Engineer: This site on a DUF2493 domain-containing protein mixes hydrophobic side chains with arginines and a glutamate. How does a nanobody cover the greasy parts without leaving buried charges unpaired?

The target sequence is MKMMISGSRTIDSYELLDTAVTESGWEPTEILSGGASGVDTLAEQYAEQHGLPVTVFRPNWALHKRGAGHRRNEEMVIACDVLVALWDGNSRGTAQAVEFARRQGKDVYVKVARP

The starting nanobody is EVQLVESGGGLVQAGGSLRLSCVASGIPELSNITAWYRQPPGNERDWVATIISDFILYADSVKGRFTVSRDNAKNTLYLQMNSLEPEDTATYYCWDILLEIWGQGTLVTVSS

Predicted starting complex, target first:
Amino acid sequence: MKMMISGSRTIDSYELLDTAVTESGWEPTEILSGGASGVDTLAEQYAEQHGLPVTVFRPNWALHKRGAGHRRNEEMVIACDVLVALWDGNSRGTAQAVEFARRQGKDVYVKVARP
Amino acid sequence: EVQLVESGGGLVQAGGSLRLSCVASGIPELSNITAWYRQPPGNERDWVATIISDFILYADSVKGRFTVSRDNAKNTLYLQMNSLEPEDTATYYCWDILLEIWGQGTLVTVSS
């Protein structure tokens, strides 16, 4: 089971991420990370602590310019089985990733964290 | 010009119910990512709920009492508020996250 973990850049709590994965009820066998700071870094840490492989999806700024982050997130959604999102209630990037995942028929768990 | 207009506010006794509406004008429709906020008298604006397409998130203080729904044909977002308490007294705003526009607000007063 490939789990995409994504979230707002303002979230830096590993414990929140760990809780969100537990609450989802899914047991990942691989972690997909966007390679950015914040939740993406915590997702890679989660994979390391649980002995899971991680696949990092980096934006192609040369090809997509301003849309590279959005395109990278869409590639991750297509590749994943489930999405766990840590969301501050305001981040547009995370909200758009959740919306795309729902349109692709993926199961989504959202953990809301107010800073 | 794009505007969000809230309505349905008023005075209600504790334990009562109200339904708020938010209608978009000046554009063909609300975005798929919209939210309700409230501002109690003398306090800061506080998050109530967000809808992302068909996925809905609620603040802990309103879970089980408030329900968000959407009518795409009417370009309208709703907030159904049940089991109202005096601390729910506030001006309620809708917020379109993708368009970054706020409504003007509608006042809800819950009396003891």

Analyst: Each candidate is compared with the reference, the best design so far. All structures and binding changes are computed, not measured in a lab. Numbering runs sequentially along each chain, without an antibody scheme.

Engineer: What does I33V do in CDR1?

Analyst: Predicted binding is essentially unchanged, so the reference stays. Ile33 lies against target Ala95 and Gln96, while the shorter valine meets target Glu99 instead, apparently an even trade.

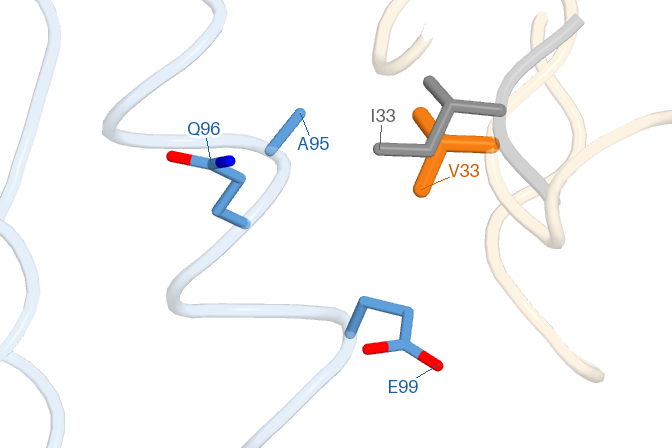
I33V near target Ala95, Gln96 and Glu99, with the old side chain gray, the new one orange and target residues blue. Here and below, any dashes link polar atoms that lie close in one sampled model; the text counts only contacts that most of the models share.

Engineer: And I52F+I97L, in CDR2 and CDR3?

Analyst: Predicted binding is improved, making this the reference. Phe52 covers the same helical target residues as isoleucine, Ala95, Val98 and Glu99, perhaps more fully. Binder position 97 moves from target Trp87 to Arg92 and Gln96, and binder Ser53 replaces Asn32 in hydrogen bonding to target Glu99. This candidate cannot separate the two substitutions.

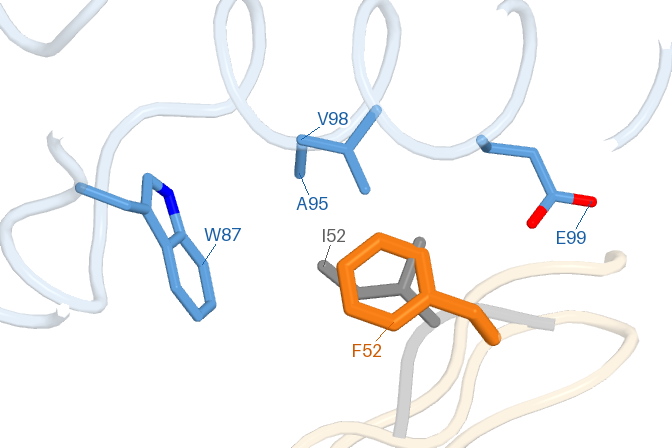
I52F with target Trp87, Ala95, Val98 and Glu99.

Engineer: What about F52L+L97F?

Analyst: The pair is computed to be unfavorable and is dropped. Leu52 keeps the same partners, and Phe97 touches target Trp87, Arg92 and Ala95, with a backbone hydrogen bond to that arginine. However, binder Ser53 loses its hydrogen bonds to target Glu99.

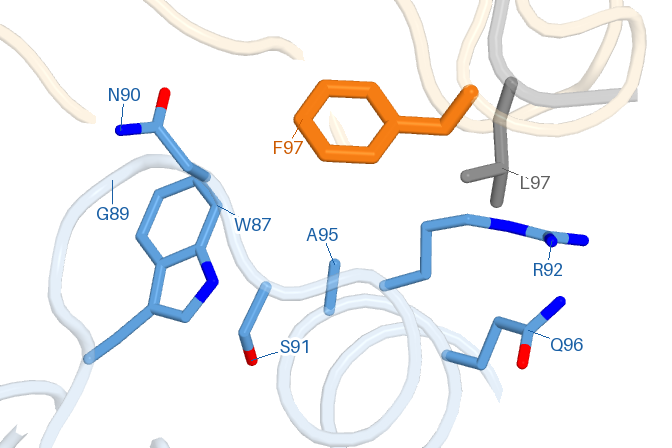
L97F with target Trp87, Arg92, Ala95 and Gln96.

Engineer: And F52L alone?

Analyst: Predicted binding is greatly reduced. With the ring gone from target Ala95, Val98 and Glu99, the nanobody cannot be placed reliably. Phe97 therefore seems to cushion this loss in the previous candidate.

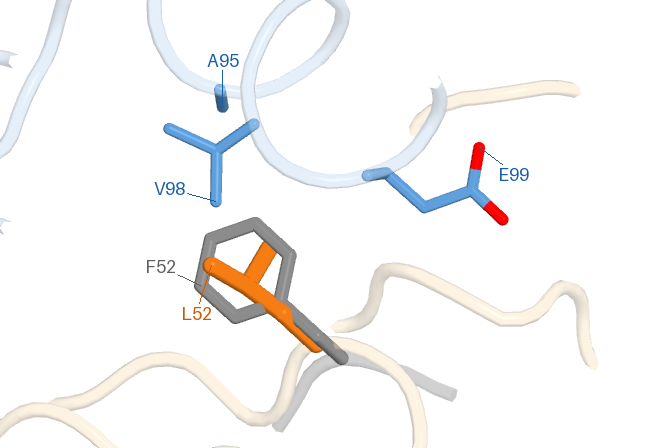
F52L with target Ala95, Val98 and Glu99.

Engineer: How does W95T fare in CDR3?

Analyst: It is predicted to be advantageous and joins the reference. Binder Trp95 only grazes target Arg92, and threonine makes no lasting contact. Binder Leu98 gains target Gln96, while binder Leu97 leaves Arg92. Removing bulk may let the loop settle differently, though the contacts give no clear explanation.

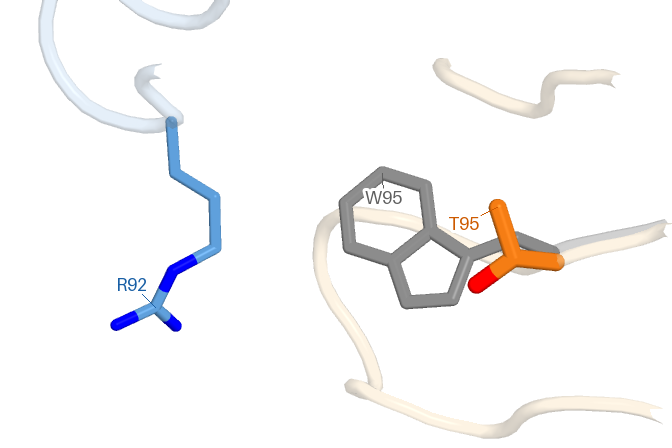
W95T with target Arg92.

Engineer: What of E100Q, in the same loop?

Analyst: It is predicted to be tolerated, without gain, so Glu100 stays. Glutamate rests against target Arg92 and forms a salt bridge, whereas neutral glutamine hardly reaches it. That charge pair may add little, perhaps because water competes for both partners.

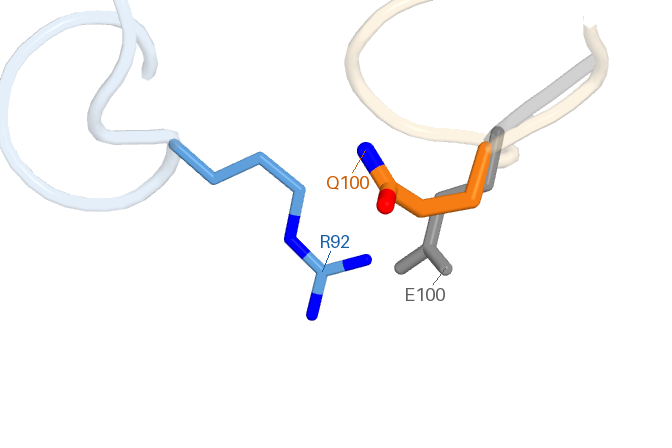
E100Q with target Arg92.

Engineer: What happens with F52I?

Analyst: Predicted binding is reduced, and Phe52 stays. Isoleucine still meets target Ala95, Val98 and Glu99, but hydrogen bonding to that glutamate reverts from binder Ser53 to Asn32. This reversal isolates the benefit of phenylalanine, whose broad ring probably fits the helix better than either branched side chain.

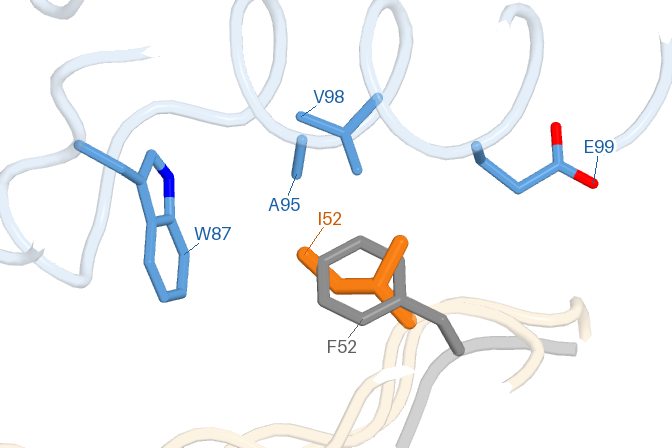
F52I with target Trp87, Ala95, Val98 and Glu99.

Engineer: And I33L?

Analyst: It is computed to be favorable and becomes the reference. Both isomers touch target Ala95, Gln96 and Glu99 here, but binder Leu97 gains contact with target Arg92 and a backbone hydrogen bond to Gln96. Branching farther from the backbone may help the neighboring loop seat.

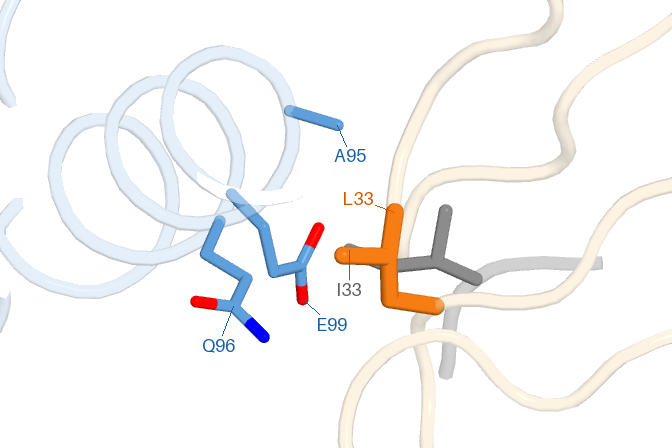
I33L with target Ala95, Gln96 and Glu99.

Engineer: How about F52Y+L97D?

Analyst: This is predicted to be severely damaging, and no dependable binding arrangement emerges. Tyrosine adds a hydroxyl where Phe52 meets the target helix, and aspartate puts a charge where Leu97 touches target Arg92. Either polar group could be costly to bury, but their effects are not separated.

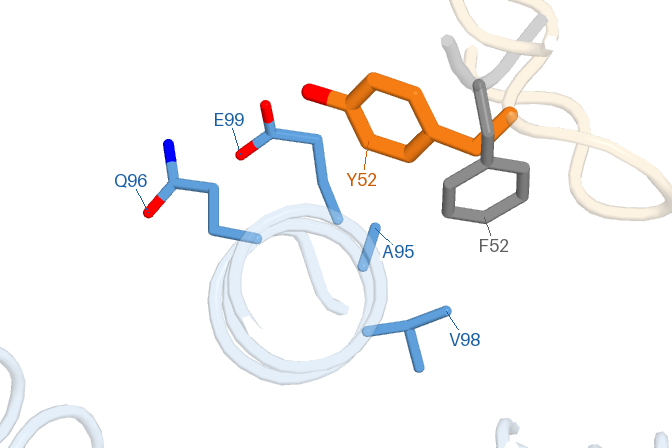
F52Y with target Ala95, Gln96, Val98 and Glu99.

Engineer: What does L33F do?

Analyst: Predicted binding is sharply reduced, so Leu33 stays. Leucine fits against target Ala95, Gln96 and Glu99, whereas the phenylalanine candidate has no trustworthy placement. Since valine, isoleucine and leucine are all accommodated, the ring is probably too bulky.

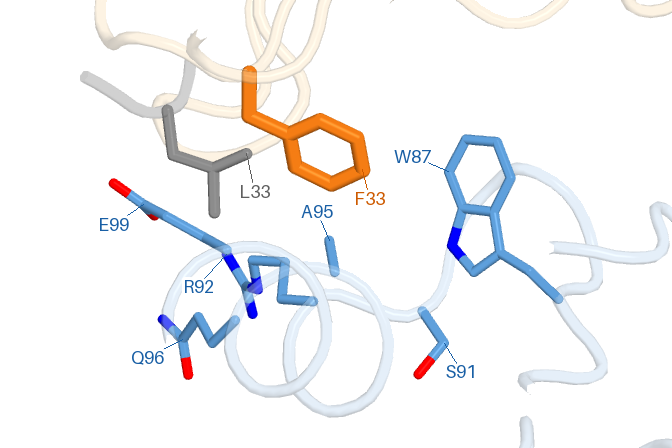
L33F with target Trp87, Arg92, Ala95, Gln96 and Glu99.

Engineer: And D54W+L57V+L98V, across CDR2 and CDR3?

Analyst: Together they are computed to be highly unfavorable. Trp54 lies over target Val98, Glu99 and Arg102 but forfeits aspartate's salt bridge to that arginine. Shortening binder Leu57 keeps target Trp87 but loses Val110, and shortening binder Leu98 nearly disengages target Gln96. Any of these losses could contribute.

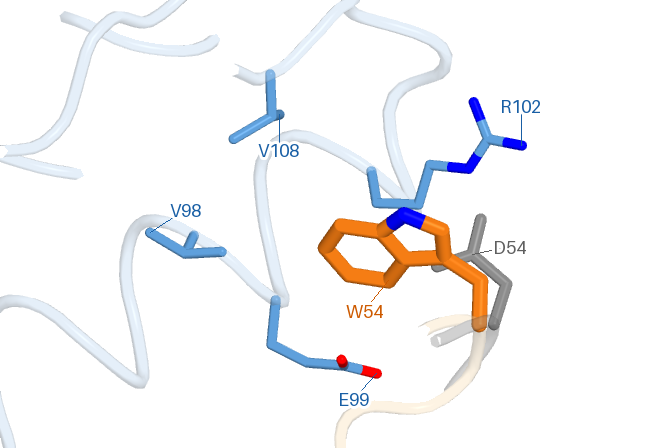
D54W with target Val98, Glu99, Arg102 and Val108.

Engineer: What about L57P?

Analyst: Predicted binding is greatly reduced. Leu57 spans Trp87 and Val110 on the target's strands, while proline only brushes Trp87. Proline has less reach and constrains the backbone, so it may also distort CDR2.

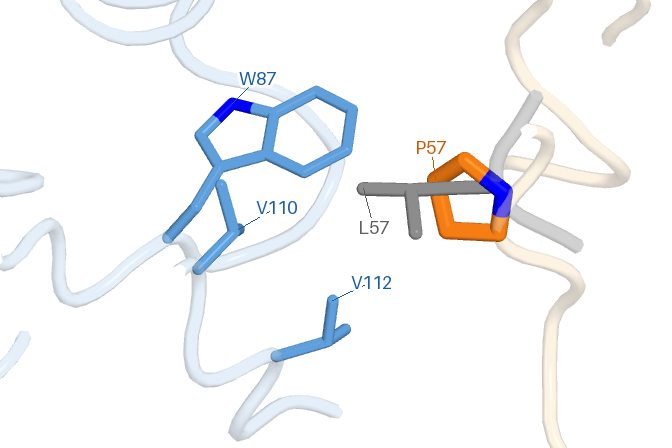
L57P with target Trp87, Val110 and Val112.

Engineer: How does L33I+A59S+L98F fare?

Analyst: It is predicted to be damaging, and the reference holds. Ser59 in CDR2 hydrogen bonds to target Arg114, which alanine scarcely reaches, and binder Phe98 keeps leucine's contact with target Gln96. Ile33 loses target Ala95. That agrees with the earlier preference for leucine, although the other substitutions may share responsibility.

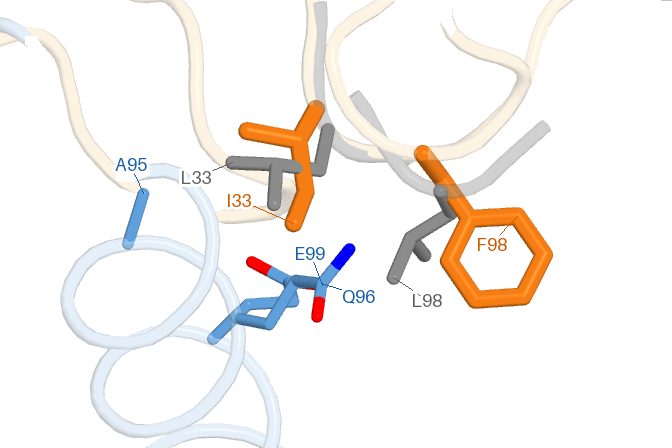
L33I and L98F with target Ala95, Gln96 and Glu99.

Engineer: And S53M+F55N+L97Y?

Analyst: The combination is computed to be strongly unfavorable, with no credible placement on the target. It removes the Ser53 hydroxyl that bonds to target Glu99, takes the Phe55 ring off target Val98 and Arg102, and enlarges Leu97 beside target Arg92. No single cause can be assigned.

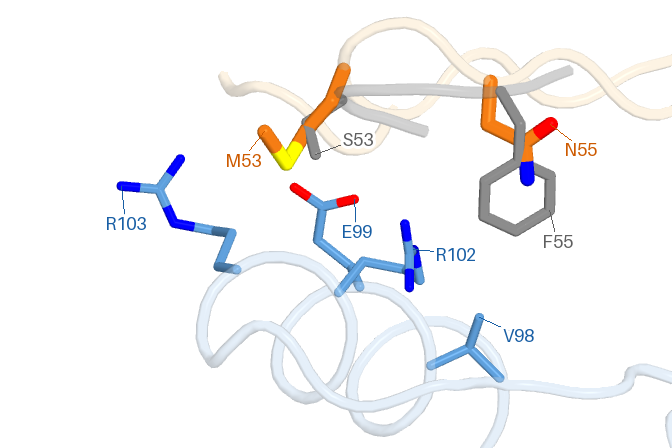
S53M and F55N laid onto the earlier design's pose, with target Val98, Glu99, Arg102 and Arg103.

Engineer: What does S53E do?

Analyst: Predicted binding is much reduced, so serine stays. Its hydrogen bonds to target Glu99 give way to contact with target Val98 and a salt bridge to Arg102. The nanobody shifts: its Leu33 leaves target Gln96 and Glu99, and its Tyr37 loses a hydrogen bond to the backbone of target Gly89. Repulsion from Glu99 may drive a move that one new salt bridge cannot repay.

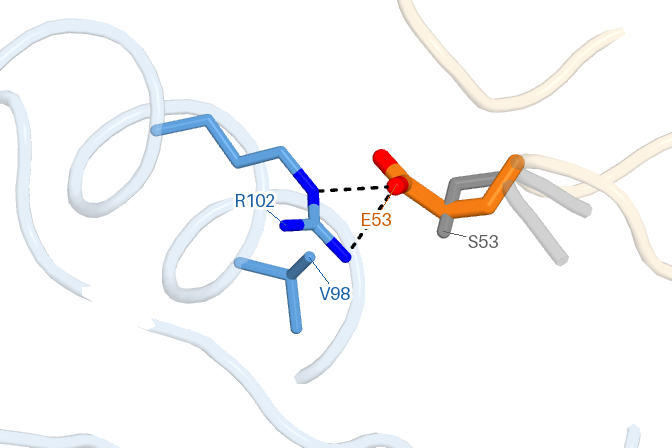
S53E with target Val98 and Arg102, the old binder laid onto the new pose.

Engineer: And F55L+L99R+E100D?

Analyst: Predicted binding is improved, and this becomes the reference. Leu55 keeps target Arg102 but gives up Val98. Asp100 preserves the salt bridge to target Arg92, and binder position 99 has no persistent contact before or after. Binder Phe52 gains target Trp87 as binder Leu57 releases it. Binder Asn32 and Ser53 now lean on target Glu99, though the serine's hydrogen bonds disappear. These contacts do not reveal which substitution helps.

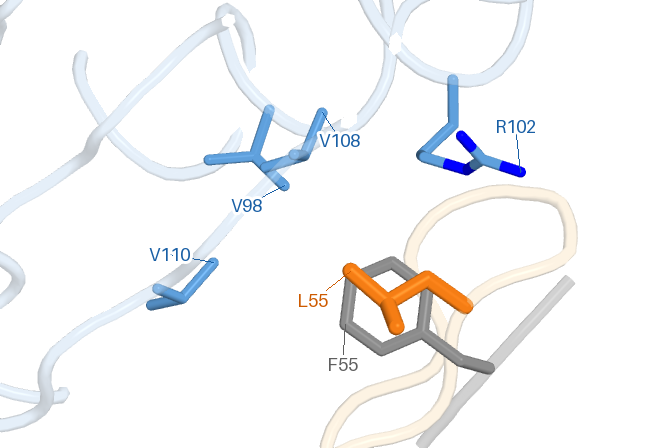
F55L with target Val98, Arg102, Val108 and Val110.

Engineer: Which design is best overall?

Analyst: That one, carrying I33L+I52F+F55L+W95T+I97L+L99R+E100D. Its predicted binding is greatly improved over the start, and its interface is modelled with confidence.

Its sequence is EVQLVESGGGLVQAGGSLRLSCVASGIPELSNLTAWYRQPPGNERDWVATIFSDLILYADSVKGRFTVSRDNAKNTLYLQMNSLEPEDTATYYCTDLLRDIWGQGTLVTVSS

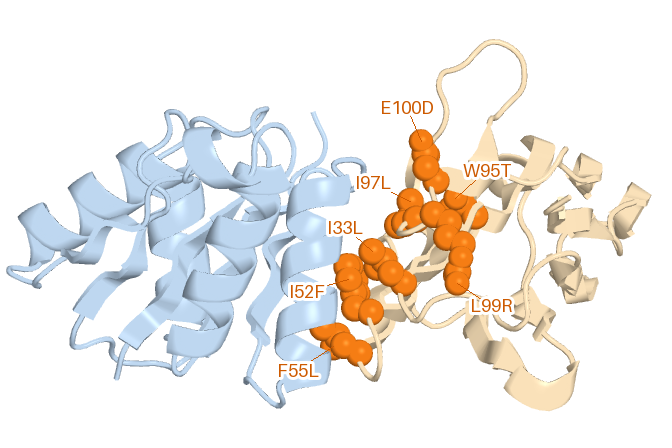
The whole final complex, target pale blue and binder pale orange, with side chains that differ from the start as orange spheres.

Engineer: So what does this target want from a binder?

Analyst: The predictions favor closely fitted hydrophobic side chains against the target helix: phenylalanine at binder position 52 and leucine at 33. On the target's strands, binder Leu57 covers Val110, and framework Trp47 covers Trp87 and Val112. Threonine is preferred to tryptophan at binder position 95.

Around these, the favored design keeps a small Ser53 beside target Glu99 and pairs binder Asp46, Asp54 and Asp100 with target Arg114, Arg102 and Arg92, respectively, although the charge at 100 appears dispensable.

The predictions argue against leucine or isoleucine at binder position 52, phenylalanine at 33, glutamate at 53 and proline at 57. They also discourage gaining a polar contact at the expense of the surrounding fit.